# Mutating a minibinder against an OB domain-containing protein

The target is an OB domain-containing protein with this sequence: MKISELVPKQGNVELEEVEVTEKGEIREFSKFGKPGRVCNITVKDDTGSVQMTLWNEQIDEVKEGDKLKITDGWVGEWQGEKQLSTGRNGKFEVLK

The starting minibinder is: NQEEAEAEASGLSPPLMRLLRRVGKIVGEAKGESAEDAENELMTMLARPKSIEAFFDLADRIMELYRQGKLEEIRKAVEEFKKAQ

Here is the predicted structure of the unmutated complex.
Amino acid sequence: MKISELVPKQGNVELEEVEVTEKGEIREFSKFGKPGRVCNITVKDDTGSVQMTLWNEQIDEVKEGDKLKITDGWVGEWQGEKQLSTGRNGKFEVLK
Amino acid sequence: NQEEAEAEASGLSPPLMRLLRRVGKIVGEAKGESAEDAENELMTMLARPKSIEAFFDLADRIMELYRQGKLEEIRKAVEEFKKAQ
């Protein structure tokens, strides 16, 4: 599927290739005896772009210019904007 | 528990995932939606606001309201949080 086809509360998101165009600020928090980190990035394809959430070690795997494949992802919404993530069950892979 | 840690390769620590699952079940009941949908929504509510501490305060409030049986107040608290952040 393509980024323009994403809708809020959609599961089983499959995106074959998206490009990381911006890696946002890494925000840190401390809870449950371990520091946590979150970062929102922007990914694009030929149909549009969307914000994507990365957590902890996921952040370290991704840099601007990388290509990602997303499997079984999830689309949220925040203040009228779509927010992609791996959700509970999804994953992403950094492509060559 | 090792399997939970590996399943949480979604990037979230095990105790944070346990919190989100617990609060997700509560919110799902209050809003009439699946626990999985509510859990994923909570992950967005943790990721996007500028104040991560505010999310944890909300989670504590939701659990307290649930102990009091105040499901409608839980729904209102979630909507108020989204408007305030």
């Amino acid at each position: 599927m393509k980024i323009s086809e994403l809708v809020p509360k959609q599961g089983n998101v499959e995106l074959e290739e998206v490009e990381v165009t911006e890696k946002g600020e890494i925000r840190e928090f401390s809870k449950f005896g371990k520091p946590g980190r979150v970062c929102n990035i922007t990914v694009k394809d030929d149909t549009g772009s969307v914000q994507m959430t990365l957590w902890n070690e996921q952040i370290d795997e991704v840099k601007e210019g990388d290509k990602l494949k997303i499997t079984d992802g999830w689309v949220g919404e925040w203040q009228g904007e779509k927010q992609l993530s791996t959700g509970r069950n999804g994953k992403f892979e950094v492509l060559k | 528990n090792q399997e939970e840690a590996e399943a949480e390769a979604s990037g979230l620590s095990p105790p944070l995932m346990r919190l989100l699952r617990r609060v997700g079940k509560i919110v799902g009941e209050a809003k009439g939606e699946s626990a999985e949908d509510a859990e994923n929504e909570l992950m967005t509510m943790l990721a996007r606001p500028k104040s991560i501490e505010a999310f944890f305060d909300l989670a504590d409030r939701i659990m307290e309201l649930y102990r009091q049986g105040k499901l409608e107040e839980i729904r209102k608290a979630v909507e108020e949080f989204k408007k305030a952040q």

Every structure and binding outcome here is a computed prediction, untested by experiment.

## Round 1

Q: Evaluate L12S+S13Q+E36Y+M45G: better binder, worse binder, or equivalent?

A: A far worse binder, by prediction, so the starting sequence remains the working design. Binder Leu12 originally rests on target Trp55 and binder Met45 on target Trp78, while binder Glu36 hydrogen-bonds to target Asn89. The variant cannot be placed reliably on the target, so its contacts are unknown. Stripping hydrophobic partners from those tryptophans is a plausible cause.

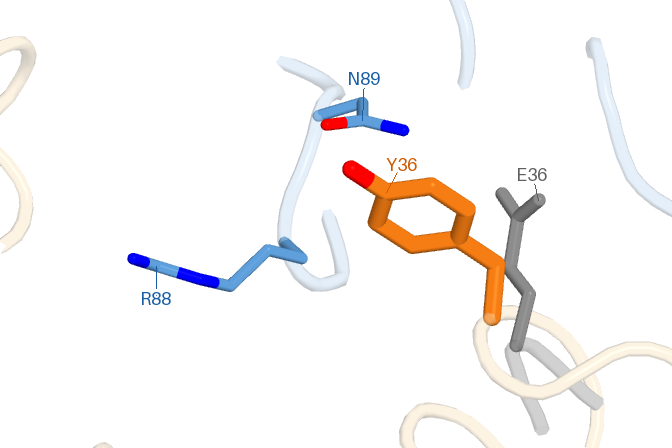
E36Y beside target Arg88 and Asn89, with the old side chain gray, the new one orange and target residues blue. These views use one predicted model apiece and draw its polar contacts as dashes; the text counts only contacts that most of the models share.

## Round 2

Q: Is the R48F+F81M variant worse at binding than the working design?

A: Yes, it is predicted to be worse. Binder Phe48 still lies against target Trp78 and Gln83, but cannot reproduce arginine's salt bridge to target Glu81 or hydrogen bond to Gln83. Binder Met81 only grazes Trp78, where phenylalanine packed. Either loss could matter.

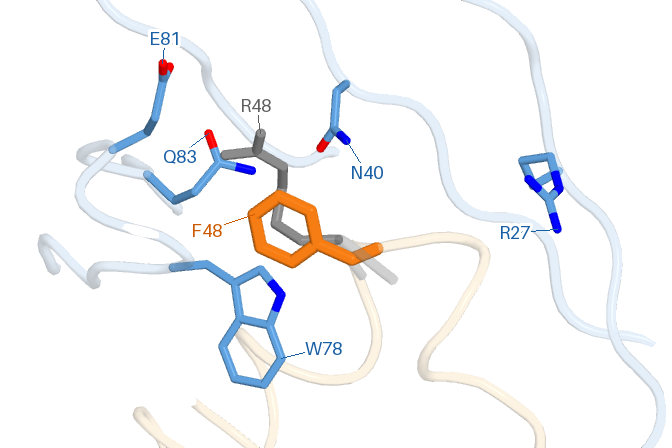
R48F with target Trp78, Glu81 and Gln83.

## Round 3

Q: Should L12H+L16F+E39Q+F56D be avoided?

A: Yes, predicted binding drops. Binder His12 stays on target Trp55, but binder positions 16 and 56 both leave target Phe29, with Asp56 pairing with target Lys31. Binder Gln39 reduces a salt bridge with target Arg88 to a hydrogen bond, and binder Arg48 loses its polar partners. The new charge pairs apparently do not compensate.

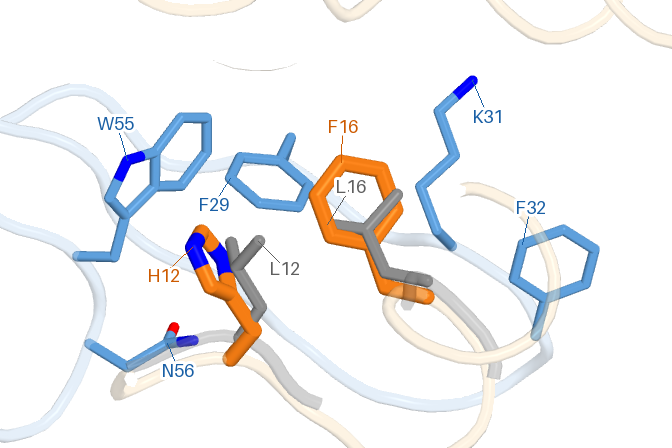
L16F and L12H with target Phe29, Lys31, Phe32 and Trp55.

## Round 4

Q: Does P15W render the binder less effective at binding the target?

A: No, it is modelled as about equally effective, and is not kept. In the binder's second helix, Pro15 touches target Phe32, whereas tryptophan also reaches target Phe29, Lys31 and Lys34. However, binder Leu16 and Leu19 come off Phe32, which may cancel the gain.

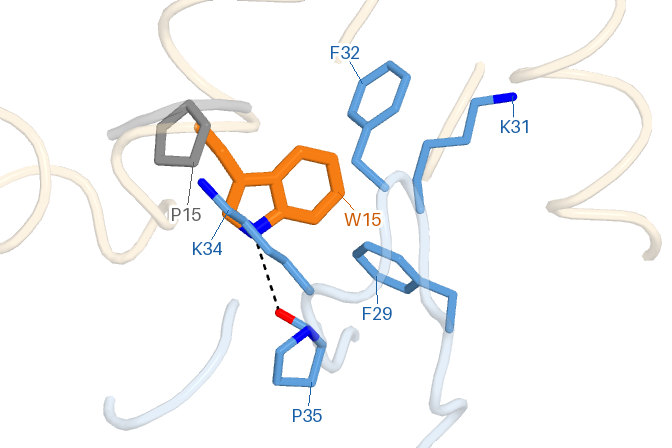
P15W with target Phe29, Lys31, Phe32 and Lys34.

## Round 5

Q: For binding to the target, is E36Y+F56Y an upgrade or a downgrade?

A: A predicted downgrade. Binder Tyr36 trades the hydrogen bond to target Asn89 for packing against target Trp74 and Arg88, and binder Tyr56 shifts from target Phe29 to Phe32. The backbone of binder Ala47 also loses its hydrogen bonds to target Arg27 and Asn40, suggesting that the third helix sits less well.

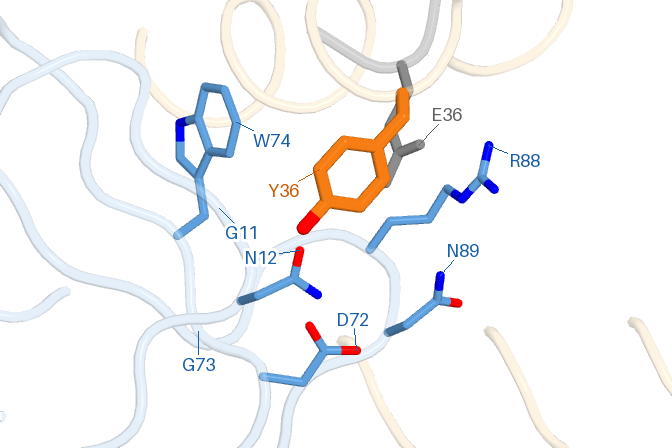
E36Y with target Trp74, Arg88 and Asn89.

## Round 6

Q: How does P15D+N40M affect the binder's recognition of the target?

A: Predicted recognition improves, and this becomes the working design. Binder Asp15 keeps contact with target Phe32 and adds a salt bridge to target Lys34. In the third helix, binder Met40 gives up a hydrogen bond to the backbone of target Arg88, but lays its flexible, nonpolar chain across target Trp74, Gly87 and Arg88. Either mutation could be responsible.

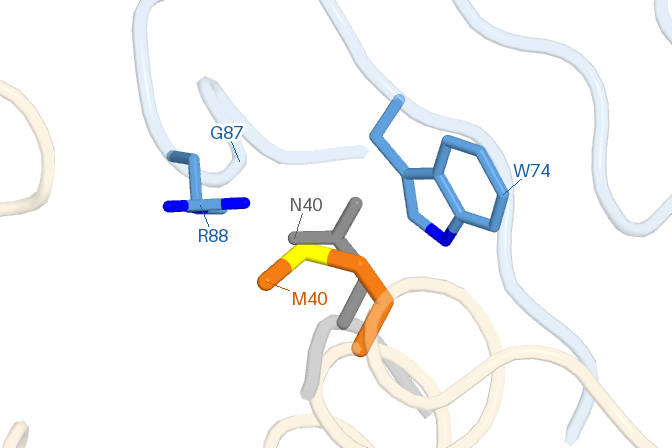
N40M with target Trp74, Gly87 and Arg88.

## Round 7

Q: Evaluate M40N+R48K: better, worse, or equivalent?

A: A worse binder in the prediction. Binder position 40 returns to asparagine, recovering its hydrogen bond but covering less of the target. Binder Lys48 hydrogen-bonds to target Gln51 and Gln83, yet misses the salt bridge to target Glu81. Positive charge alone may not replace arginine's reach and broad tip.

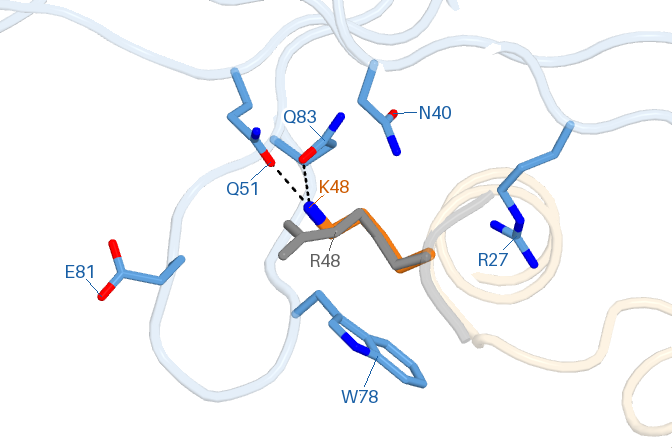
R48K with target Gln51, Trp78, Glu81 and Gln83.

## Round 8

Q: Is M40H+R48K worse at binding than the working design?

A: Yes, computed binding is worse. Binder His40 contacts target Trp74 and Gly87 and hydrogen-bonds to the Arg88 backbone, while binder Lys48 again fails to pair with target Glu81. The repeated loss casts suspicion on R48K, though neither round isolates it.

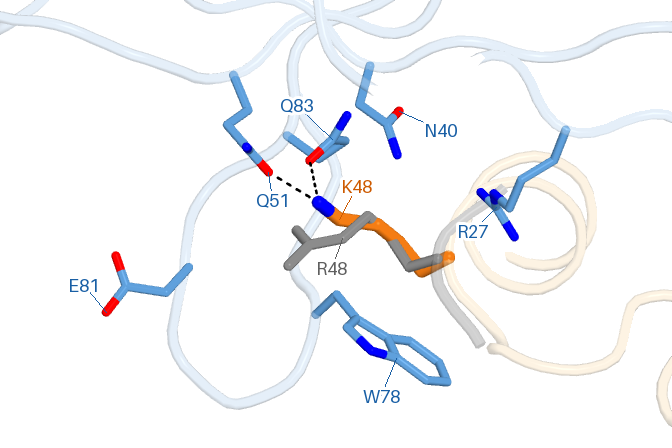
R48K amid target Arg27, Asn40, Gln51, Glu81 and Gln83.

## Round 9

Q: Should T44I+Q85I be avoided?

A: Yes, predicted binding drops sharply. Binder Thr44 touches target Gln83, and isoleucine extends that to target Trp74, Gly76 and Trp78. At the binder's tail, Ile85 stays on Trp78. Binder Arg48 and Pro49 lose some packing, so the bulkier Ile44 may displace its neighbours, but the contacts do not explain so large a drop.

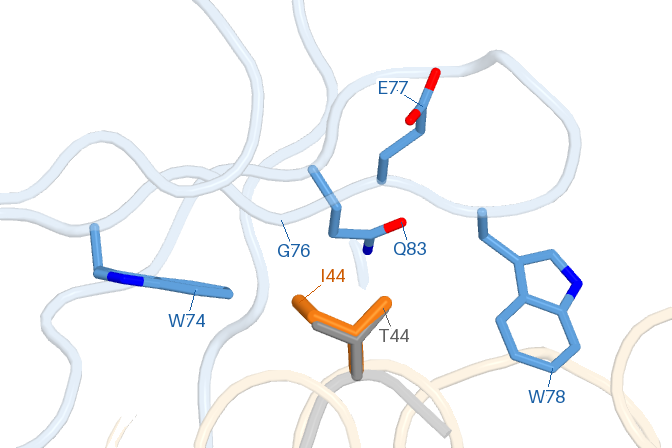
T44I with target Trp74, Gly76, Trp78 and Gln83.

## Round 10

Q: Does D37A+K50R+F56V+F81S make the binder less effective?

A: Yes, it is predicted to be far less effective, and no dependable bound structure emerges. Binder Asp37 and Lys50 only brush the target beforehand, whereas binder Phe56 covers target Phe29 and Lys31, and binder Phe81 meets target Trp78. Shrinking these aromatic residues is the likelier cause, through lost contact or a disturbed binder fold.

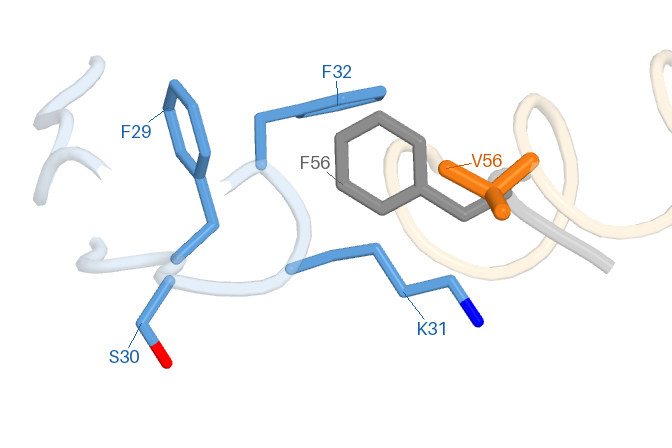
F56V with target Phe29, Lys31 and Phe32.

## Round 11

Q: Is E6R+I52M an upgrade or a downgrade for binding?

A: A downgrade, as modelled. Binder position 6 remains at the fringe, although its charge now matches nearby target Arg88. In the fourth helix, binder Met52 keeps target Phe29 but exchanges target Arg27 for Val38. Branched isoleucine may fit better here, or the charge reversal may carry a cost.

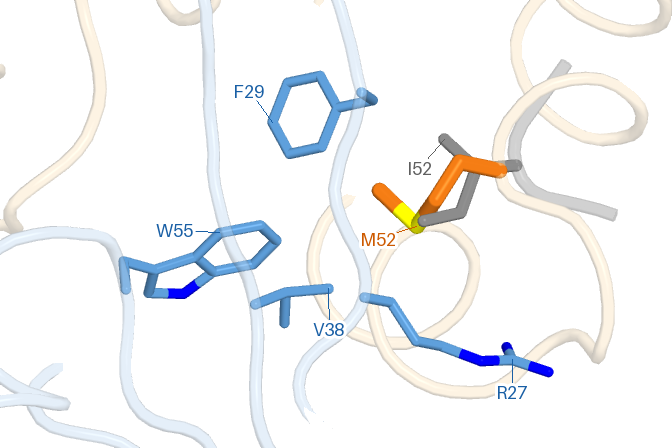
I52M with target Arg27, Phe29 and Val38.

## Round 12

Q: What does A9Q do to recognition of the target?

A: Predicted recognition looks essentially the same, so alanine stays. In the first helix, binder Ala9 sits against target Asn89, while glutamine merely skims target Gln58 and Lys91. Gains elsewhere, including a backbone hydrogen bond from binder Ser10 to Gln58, may balance that loss.

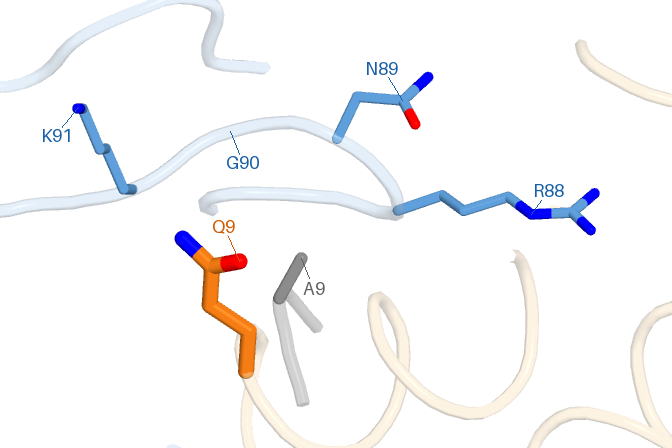
A9Q with target Arg88, Asn89 and Lys91.

## Round 13

Q: Evaluate L16A+P49D: better binder, worse binder, or equivalent?

A: A worse binder, by computation. Binder Ala16 is too short to keep leucine's contact with target Phe29. In the loop after the third helix, binder Asp49 retains the backbone hydrogen bond to target Arg27 but loses proline's contact with target Trp78. Uncovering Phe29 or introducing the charge could be to blame.

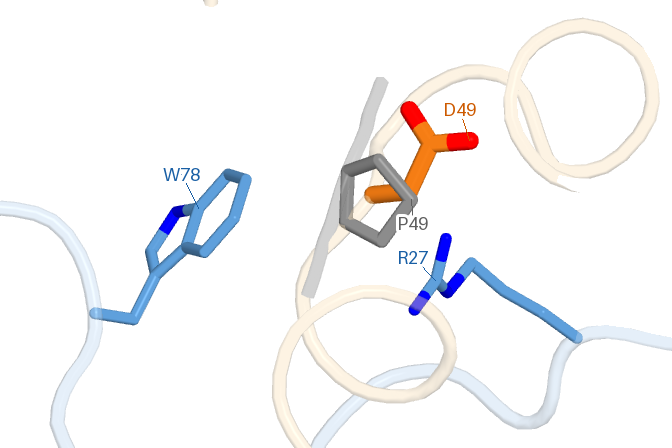
P49D with target Arg27 and Trp78.

## Round 14

Q: Is L12F+T44I+R48K+R67E worse at binding than the working design?

A: Yes, it is expected to be worse. Binder Phe12 stays on target Trp55, and binder position 67 makes no lasting contact either way. Binder Ile44 and Lys48 touch more of the target than their predecessors, but the salt bridges to target Glu81 and Lys34 disappear. Extra contacts need not mean a better fit.

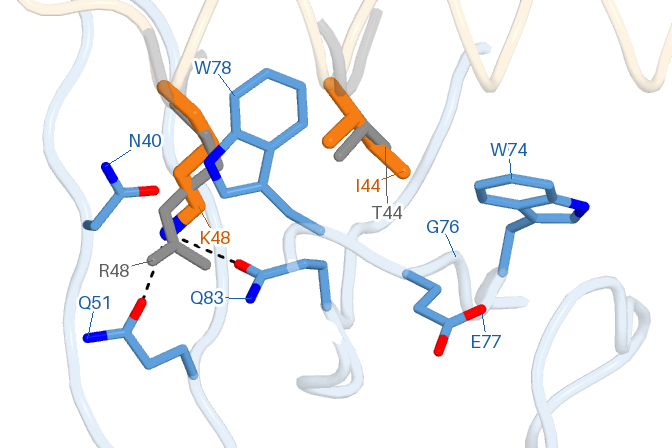
R48K and T44I with target Asn40, Gln51, Trp74, Trp78 and Gln83.

## Round 15

Q: Should P49A be avoided?

A: No, it boosts predicted binding and joins the working design. Binder Ala49 keeps the backbone hydrogen bond to target Arg27, while both it and binder Phe81 lose contact with target Trp78. The contacts do not explain the gain. Perhaps removing proline's rigid ring lets the loop settle more comfortably.

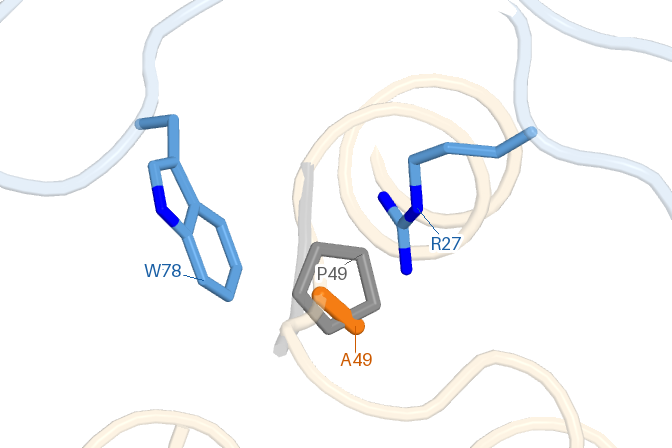
P49A with target Arg27 and Trp78.

## Round 16

Q: Does Q2E+D15E+M40N+L46M render the binder less effective?

A: No, it is predicted to be about as effective, and the working design stands. Binder Met46 adds target Phe29 to leucine's contact with target Trp55. Binder Glu15 restores the salt bridge to target Lys34, which Asp15 no longer makes, and binder Glu2 has no stable partner. These gains may offset the reduced packing of binder Asn40.

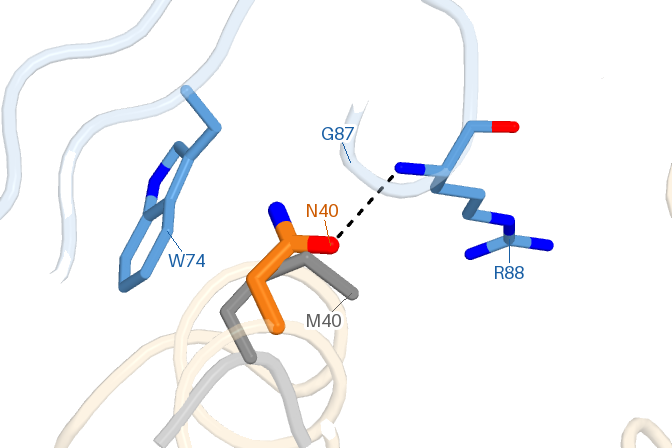
M40N with target Trp74, Gly87 and Arg88.

## Round 17

Q: For binding, is L19I+L46V+A47P+R48K an upgrade or a downgrade?

A: A large predicted downgrade. Binder Ile19 and Val46 keep their target partners, Phe32 and Trp55. Binder Pro47 loses the backbone hydrogen bond to target Asn40, and proline may distort the end of the third helix. Binder Lys48 loses target Glu81 and Gln83, so the damage probably centres on these adjacent positions.

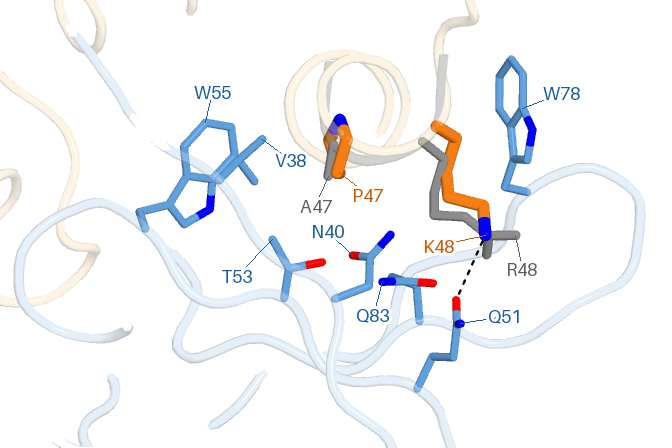
A47P and R48K with target Asn40, Gln51, Thr53, Trp55 and Trp78.

## Round 18

Q: How does E39K+M43W+K50D+F56E affect recognition of the target?

A: Predicted recognition suffers badly. Binder Lys39 turns a salt bridge with target Arg88 into a meeting of like charges. Binder Asp50 loses a backbone hydrogen bond to target Arg27, and binder Glu56 leaves target Phe29, putting a charge against Phe32. Binder Trp43 gains packing with target Gly87 and Arg88, apparently too little to compensate.

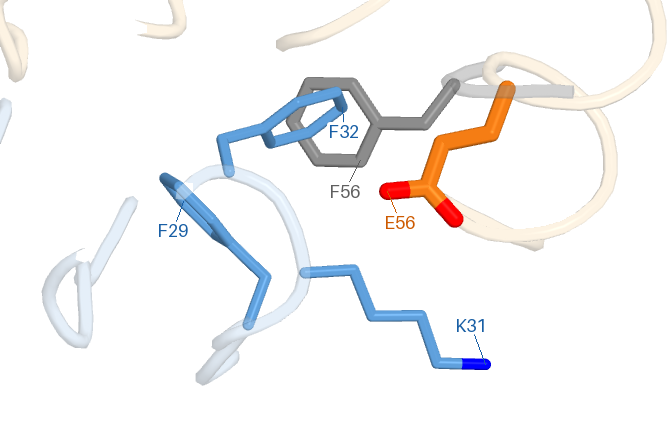
F56E with target Phe29, Lys31 and Phe32.

## Round 19

Q: Evaluate P14I+D15W+K25R+L46M: better, worse, or equivalent?

A: A better binder by prediction, and the whole set is kept. Binder Trp15 extends beyond target Phe32 to Phe29, Lys31 and Lys34, while binder Met46 and Leu16 each span target Phe29 and Trp55. Binder Ile14 and Arg25 make no lasting target contact. Fuller coverage of the aromatic patch is a plausible reason, but Trp15 and Met46 each appear earlier in neutral variants, so no single mutation earns the credit.

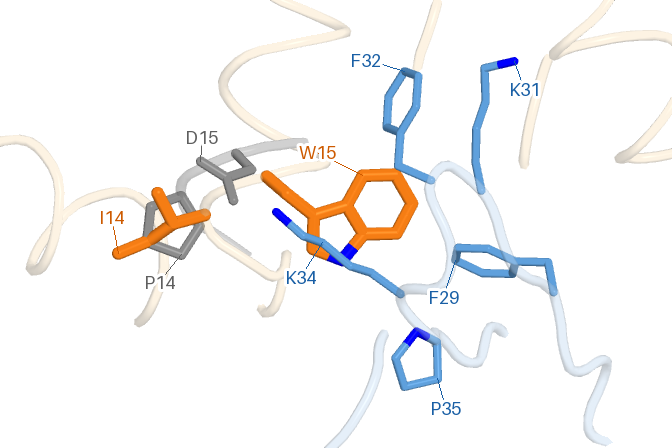
D15W and P14I with target Phe29, Lys31, Phe32 and Lys34.

## What this target wants from a binder

The best design comes from round 19 and carries P14I+P15W+K25R+N40M+L46M+P49A relative to the start. It has a confidently modelled interface and is predicted to bind far better than the starting design.

Its sequence is: NQEEAEAEASGLSIWLMRLLRRVGRIVGEAKGESAEDAEMELMTMMARAKSIEAFFDLADRIMELYRQGKLEEIRKAVEEFKKAQ

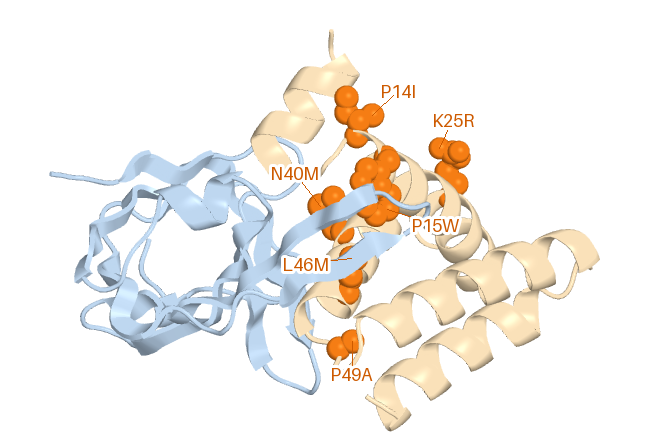
The final complex, with the target pale blue, the binder pale orange and side chains that differ from the start as orange spheres.

The predictions favor an interface built on the binder's third helix and the following loop. Binder Arg48 lies on target Trp78 and pairs with target Glu81, and every variant replacing it fares worse, though always alongside other mutations. Alanine suits binder positions 47 and 49, where the backbone hydrogen-bonds to target Arg27 and, from 47, to target Asn40. P49A is the only improvement traced to a single mutation.

They also favor hydrophobic cover for the target's exposed aromatic rings. Binder Leu12, Trp15, Leu16, Met46, Ile52 and Phe56 cover target Phe29, Phe32 and Trp55, while binder Met40 and Met45 meet target Trp74 and Trp78, respectively. Around these patches, acidic binder residues Glu39, Glu41 and Asp60 pair with target Arg88, Lys9 and Lys31.

The warnings come from combined mutations and are less certain. In the binder, the predictions argue against shrinking the hydrophobic residues at 12, 16 and 45, replacing Phe56, or placing isoleucine at 44, proline at 47, lysine at 48 or a positive charge at 39.